The starting design is a helical minibinder of 78 residues, modelled against large ribosomal subunit protein bL21. Its second and third helices lie across several target strands and an adjoining loop. All structures and outcomes here are computed, and none was measured in an experiment.

Target sequence: MFAVIKAGGKQYKVDRNSVIKVEKIDGELGSKIQFDQILMIGEYSKPSFIGTPIVKGAIVTAEITNQLKDNKIIAFKKKRRKNYRRKAGHRQELTELKILDITKQ

Starting binder sequence: GMTFEEILERFREKFEELLEEVRAGEIESEEEALAEFRKMAFNVLFELMDEEFESDDIDEFMEIFTRYHRELVEVLAQ

Co-folded model of the target and the binder:
Amino acid sequence: MFAVIKAGGKQYKVDRNSVIKVEKIDGELGSKIQFDQILMIGEYSKPSFIGTPIVKGAIVTAEITNQLKDNKIIAFKKKRRKNYRRKAGHRQELTELKILDITKQ
Amino acid sequence: GMTFEEILERFREKFEELLEEVRAGEIESEEEALAEFRKMAFNVLFELMDEEFESDDIDEFMEIFTRYHRELVEVLAQ
């Protein structure tokens, strides 16, 4: 069983135990969250539900497994520290999720 | 690879073929017709995601799918 979810303006194809990274969602590691913006739920040989545009009564439950930043600090190399601090790098905060379950009423 | 517009045109052609089959009575049940249509839509959505089309394109596809779904339901209700 798989689902296509919409989170943070992007779409993700997931099944049970998938690991995805989405735009930051506030929460501590181990917290469970639910997605209700489900575009599709299906099985490979017999698709069950597709939304028009949202599958009503569908929920994807996920667990926060990490809170990340997309800028890397290269702390293992000795370098002129000013260049690193002065990078105009855009820091994008991400939340890593493990998909626990896909349910439909 | 195909452009978004080319993918949508292929989807439209397949949808029109499905409507012809429904009108001709070649599909036995409403459930069978809807299942076939959902399979077409799954294939398009996964193609769009696999080829990394923009989120706006995927949203537009979902709107088009929703309109075609309504049209199919109306034909089946006749």

On binder helix 2, R38 rests against target I50, F42 against M40 and P47, and L45 against M40. Binder F46 meets target F2 and K13, while M49 nestles among target V4, Q11, Y12 and K13.

On helix 3, binder S55 and D59 hydrogen-bond to target Q11, which binder I58 also touches, and D59 forms a salt bridge with target K6. Further along, binder M62 meets target L39, F65 covers target I50 and T52, and T66 and H69 also lean on that threonine. This is the first working design, and every change below is to the binder.

## Design 1: positions 62 and 66

Binder M62 touches target L39, and binder T66 touches target T52. What follows from M to W at position 62 together with T to Q at position 66?

The design ranks lower than the start and is dropped. It has no reliable placement on the target, so its contacts cannot be read. Crowding by larger side chains is plausible, but the pair alone cannot show which is responsible.

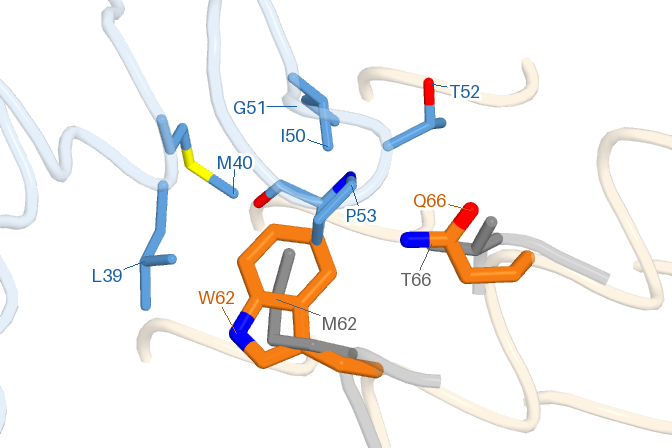
M to W at position 62 and T to Q at position 66 near target L39 and T52, with old side chains gray, new ones orange and target residues blue. Each close-up shows one of several predicted models, with close polar atoms joined by dashes; a bond that most other predictions lack is treated as absent in the text.

## Design 2: positions 38 and 49

Binder R38 lies on target I50, and M49 sits among target V4, Q11, Y12 and K13. How does R to W at position 38 fare alongside M to Q at position 49?

Computed binding goes down sharply, and no dependable pose emerges. A polar amide may be a poor substitute for a well-packed methionine, though the tryptophan could also be at fault.

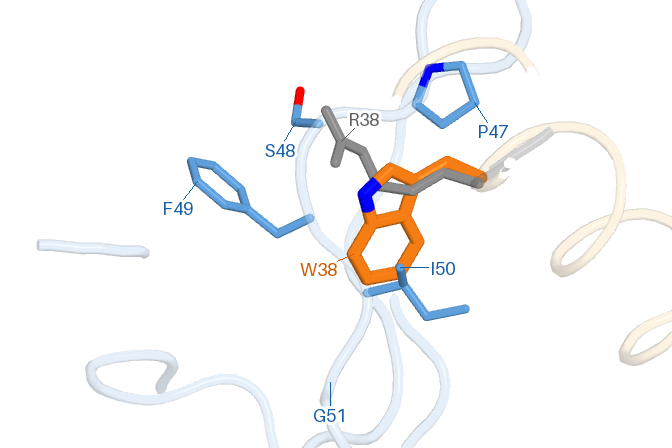
R to W at position 38 near target P47 and I50, with the variant laid onto the earlier pose.

## Design 3: position 38

What if the binder arginine on target I50 changes alone, R to Q at position 38?

Predicted binding is essentially unchanged, and the start remains the working design. Q38 touches target P47 as well as I50, while binder F65 loses contact with target T52. The positive charge here appears dispensable.

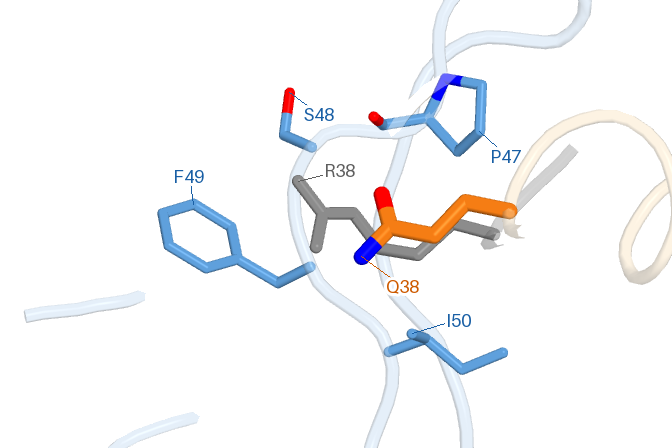
R to Q at position 38 beside target P47 and I50.

## Design 4: positions 42 and 59

Binder F42 contacts target M40 and P47, while D59 bonds with target K6 and Q11. What comes of F to Y at position 42 with D to Q at position 59?

The design ranks about level with the start and is not adopted. The binder shifts, letting Y42 meet target F2, M40, G42, E43 and Y44 and hydrogen-bond to the E43 backbone. Binder Q59 has no lasting partner. Binder L45 gains target F2, and M62 and F65 gain target M40, but R38 leaves target I50, and F65 and H69 leave target T52. The gains and losses may roughly cancel.

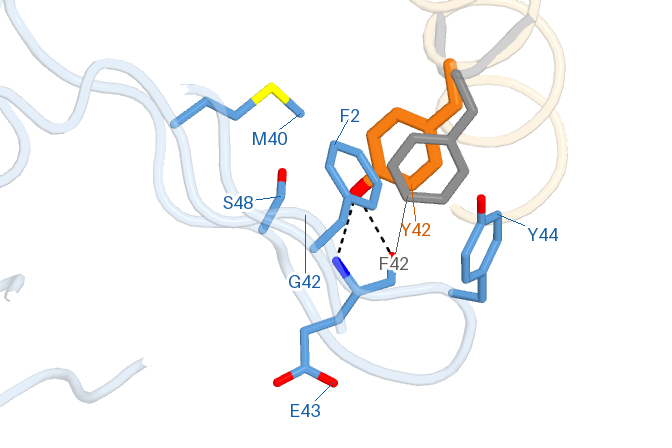
F to Y at position 42 near target F2, M40 and E43, with the old binder laid onto the new pose.

## Design 5: position 62

Binder M62 rests on target L39. What does M to W at position 62 do by itself?

It comes out far behind in the prediction, with no trustworthy pose. The rigid indole probably cannot fit where a flexible methionine does. The drop is larger than in design 1, which also carries this change, and no contacts are available to explain the difference.

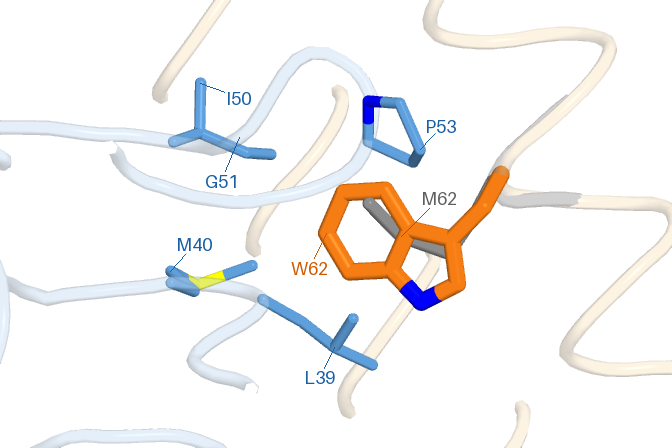
M to W at position 62 near target L39 and P53, overlaid on the earlier pose.

## Design 6: position 65

Binder F65 covers target I50 and T52. Does adding a hydroxyl, F to Y at position 65, matter?

The two designs are about equal by the score, so F65 stays. Y65 holds on to target I50 but not T52, suggesting that a ring of this size against I50 supplies most of what is needed.

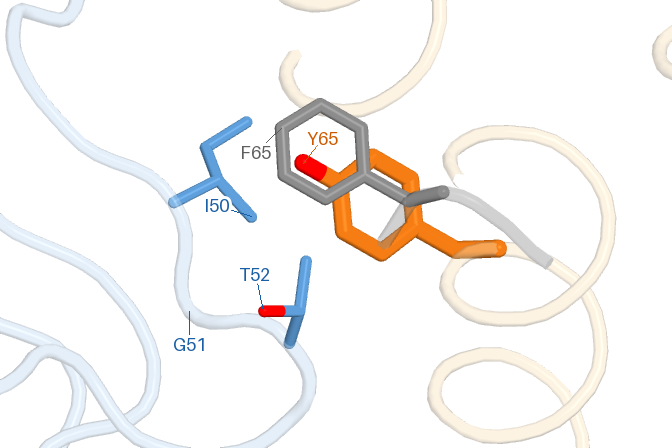
F to Y at position 65 beside target I50, G51 and T52.

## Design 7: position 66

Binder T66 leans on target T52. How does T to Y at position 66 compare?

Predicted binding is reduced, and the binder's placement becomes uncertain. Both designs with a larger residue here rank lower, which hints at limited room beside the target loop.

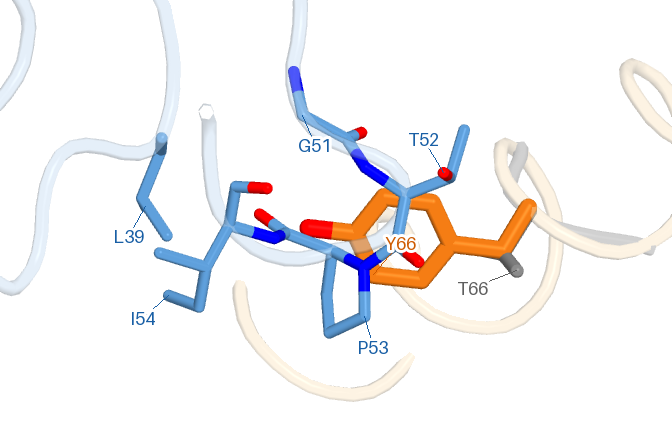
T to Y at position 66 near target T52 and P53, with the variant set on the earlier pose.

## Design 8: position 42

The ring of binder F42 lies against target M40 and P47. What is the effect of F to D at position 42?

The design ranks far lower and finds no convincing pose. Aspartate removes the ring and brings a charge to a nonpolar patch, probably sacrificing packing that tyrosine can still provide in design 4.

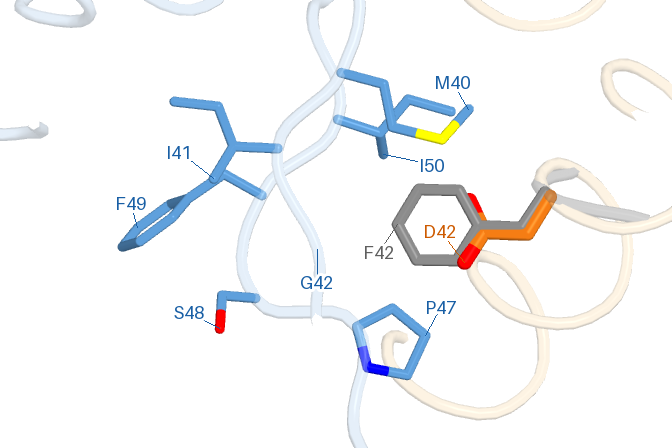
F to D at position 42 near target M40, P47 and I50, overlaid on the earlier pose.

## Design 9: positions 59 and 65

Binder D59 pairs with target K6 and Q11, and F65 contacts target I50 and T52. Where do D to R at position 59 and F to W at position 65 leave the design?

It is far inferior by the score, with no reliable pose. Arginine may repel target K6, as the neutral glutamine of design 4 would not, and tryptophan may be too bulky. Their effects cannot be separated here.

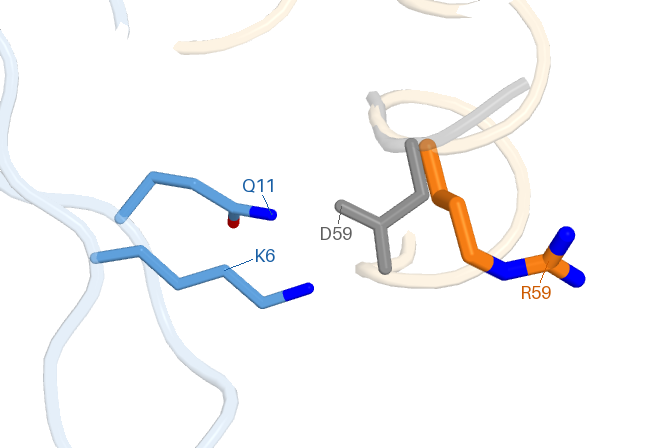
D to R at position 59 near target K6 and Q11, with the variant laid onto the earlier pose.

## Design 10: position 47

Binder E47, on helix 2, has no persistent contact with the target. What happens with E to R at position 47?

Computed binding goes up greatly, and this becomes the working design. R47 has no stable target partner either. Elsewhere, binder F42 trades target P47 for S48, L45 gains target I50, and M62 gains target P53. The charge reversal may act indirectly on how the helices sit, but the contacts do not establish a cause.

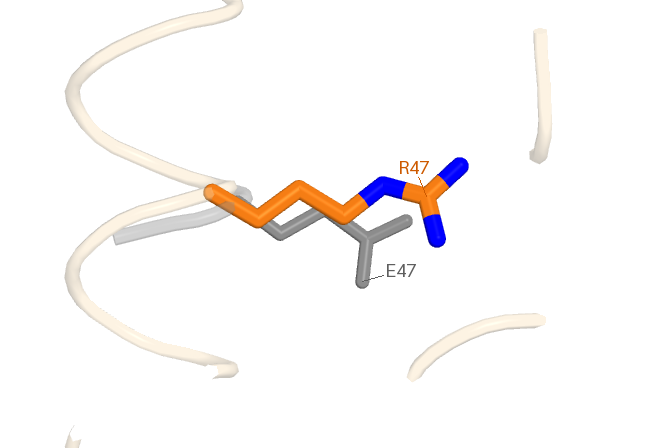
E to R at position 47, with the old binder laid onto the new pose and no target residue close enough to draw.

## Design 11: position 54

Binder E54 lies in the loop before helix 3 and does not steadily touch the target. With R47 in place, how does E to N at position 54 fare?

It ranks higher, so N54 joins R47 in the working design. The asparagine also lacks a consistent target contact. It may suit the loop's backbone shape, as asparagine often does in turns, but the interface offers no direct explanation.

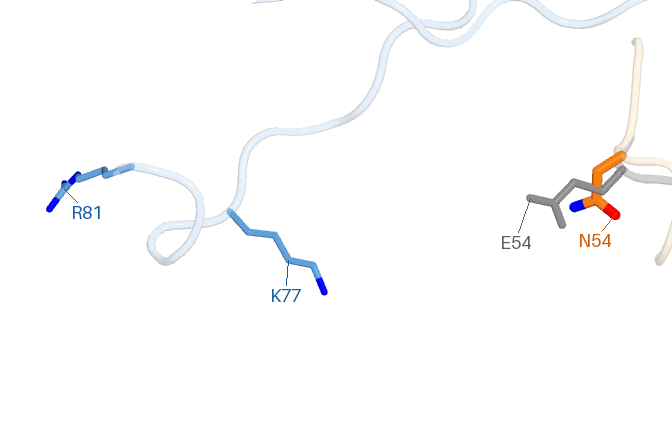
E to N at position 54, shown with target K77 and R81.

## Design 12: positions 42 and 62

Binder F42 now touches target F2, M40, G42 and S48, and M62 touches target L39 and P53. What results from F to Q at position 42 plus M to R at position 62?

Predicted binding is greatly reduced, and the pose is unresolved. Both changes put polar groups on largely nonpolar surfaces, so either or both could account for the loss.

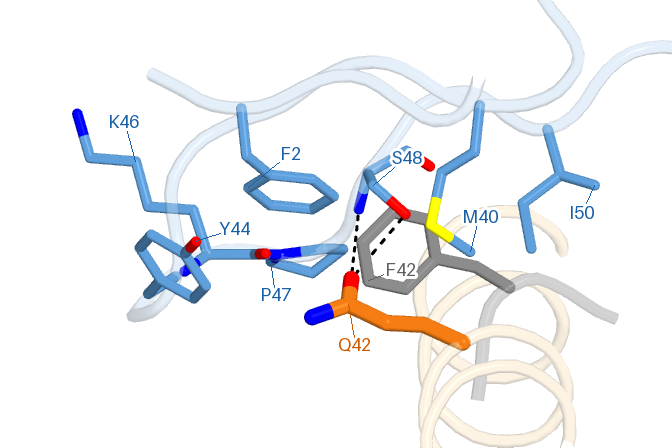
F to Q at position 42 near target F2, M40 and S48.

## Design 13: position 55

Binder S55 touches target K10 and hydrogen-bonds to target Q11, partly through backbone atoms. What does S to Q at position 55 bring?

The design falls far behind in the prediction and cannot be placed with confidence. A small serine probably allows a close approach to the target strand that the longer glutamine prevents.

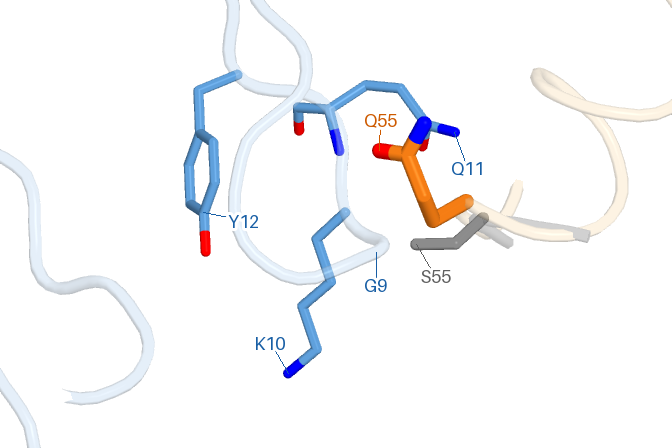
S to Q at position 55 near target K10 and Q11, overlaid on the earlier pose.

## Design 14: position 65

Binder F65 still covers target I50 and T52. How does the design respond to F to D at position 65?

Computed binding goes down steeply. D65 only grazes target I50, G51 and T52, while binder F46 loses target M40 and S55 loses target K10. Since tyrosine is tolerated here, the likely cost is exchanging a broad ring for a short, charged group beside the target's isoleucine.

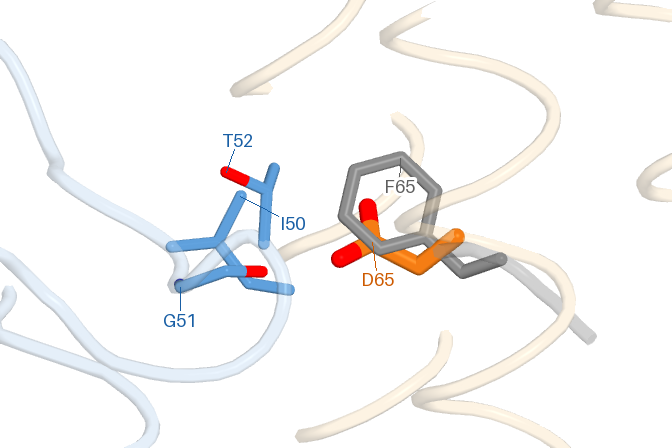
F to D at position 65 beside target I50, G51 and T52.

## Design 15: positions 59 and 62

Binder D59 bonds with target K6 and Q11, and M62 lies against target L39 and P53. What about D to L at position 59 combined with M to R at position 62?

This pair ranks far lower, leaving no credible pose to inspect. Leucine cannot make the aspartate's polar bonds, and arginine brings charge to a hydrophobic patch. R62 also appears in design 12, but never alone, so its share is unknown.

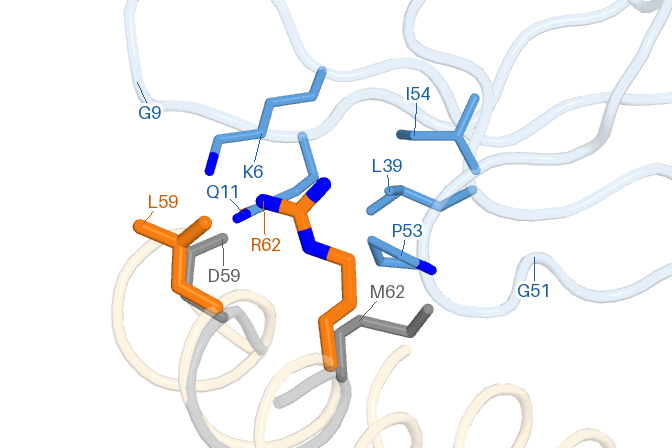
D to L at position 59 and M to R at position 62 near target K6, Q11, L39 and P53, laid onto the earlier pose.

## Design 16: positions 16 and 46

Binder E16, on helix 1, makes no sustained target contact, while F46 meets target F2, K13 and M40. What follows from E to L at position 16 with F to L at position 46?

Predicted binding is improved, and both changes are kept. L16 stays clear of the interface, L46 keeps the same target neighbours, and binder D50 gains a salt bridge with target K13. The smaller L46 may make room for that pairing, or L16 may steady the binder's fold, but neither change is tested alone.

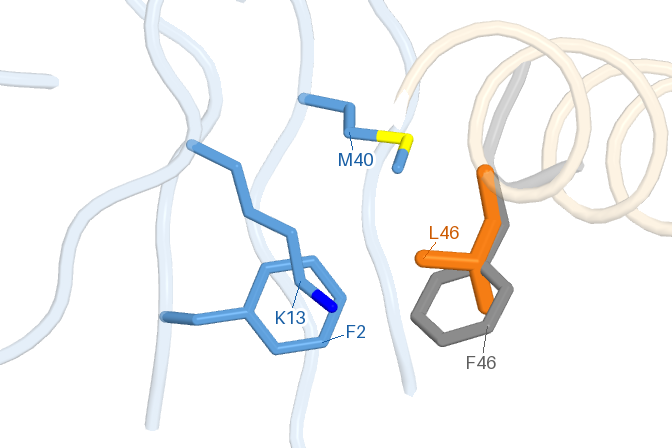
F to L at position 46 beside target F2, K13 and M40.

## What the target asks of a binder

Design 16 is the best overall, carrying L16, L46, R47 and N54. It ranks far higher than the start, and its interface is predicted with confidence.

Final binder sequence: GMTFEEILERFREKFLELLEEVRAGEIESEEEALAEFRKMAFNVLLRLMDEEFNSDDIDEFMEIFTRYHRELVEVLAQ

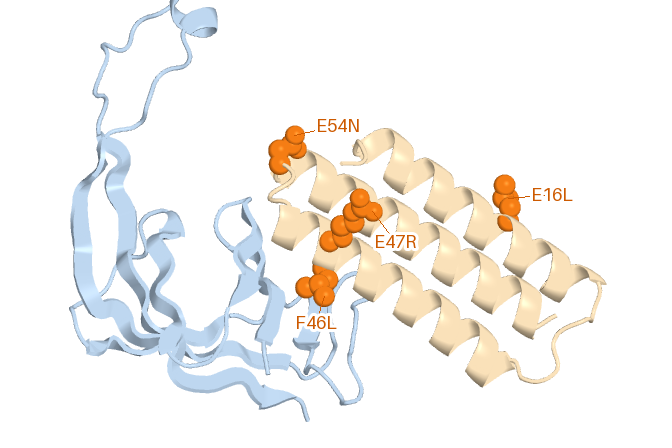
The whole final complex, with the target pale blue, the binder pale orange and side chains that differ from the start as orange spheres.

The predictions favor a hydrophobic face built from binder F42, L45, L46, M49, M62 and F65, covering target F2, V4, L39, M40, I50 and P53. Positions 42 and 65 appear to want an aromatic ring, 62 a flexible nonpolar chain, and 66 a compact residue against target T52. Beside this face, the favored design keeps a small serine at 55 bonded to target Q11, with aspartates at 59 and 50 pairing with target K6 and K13. Away from direct contact, arginine at 47 and asparagine at 54 are preferred to glutamate.

The predictions argue against aspartate at 42 or 65, and against added bulk in the form of glutamine at 55, tryptophan at 62 or tyrosine at 66. Arginine at 59 or 62 and glutamine at 42 or 49 also look unfavorable, though that evidence comes only from paired changes.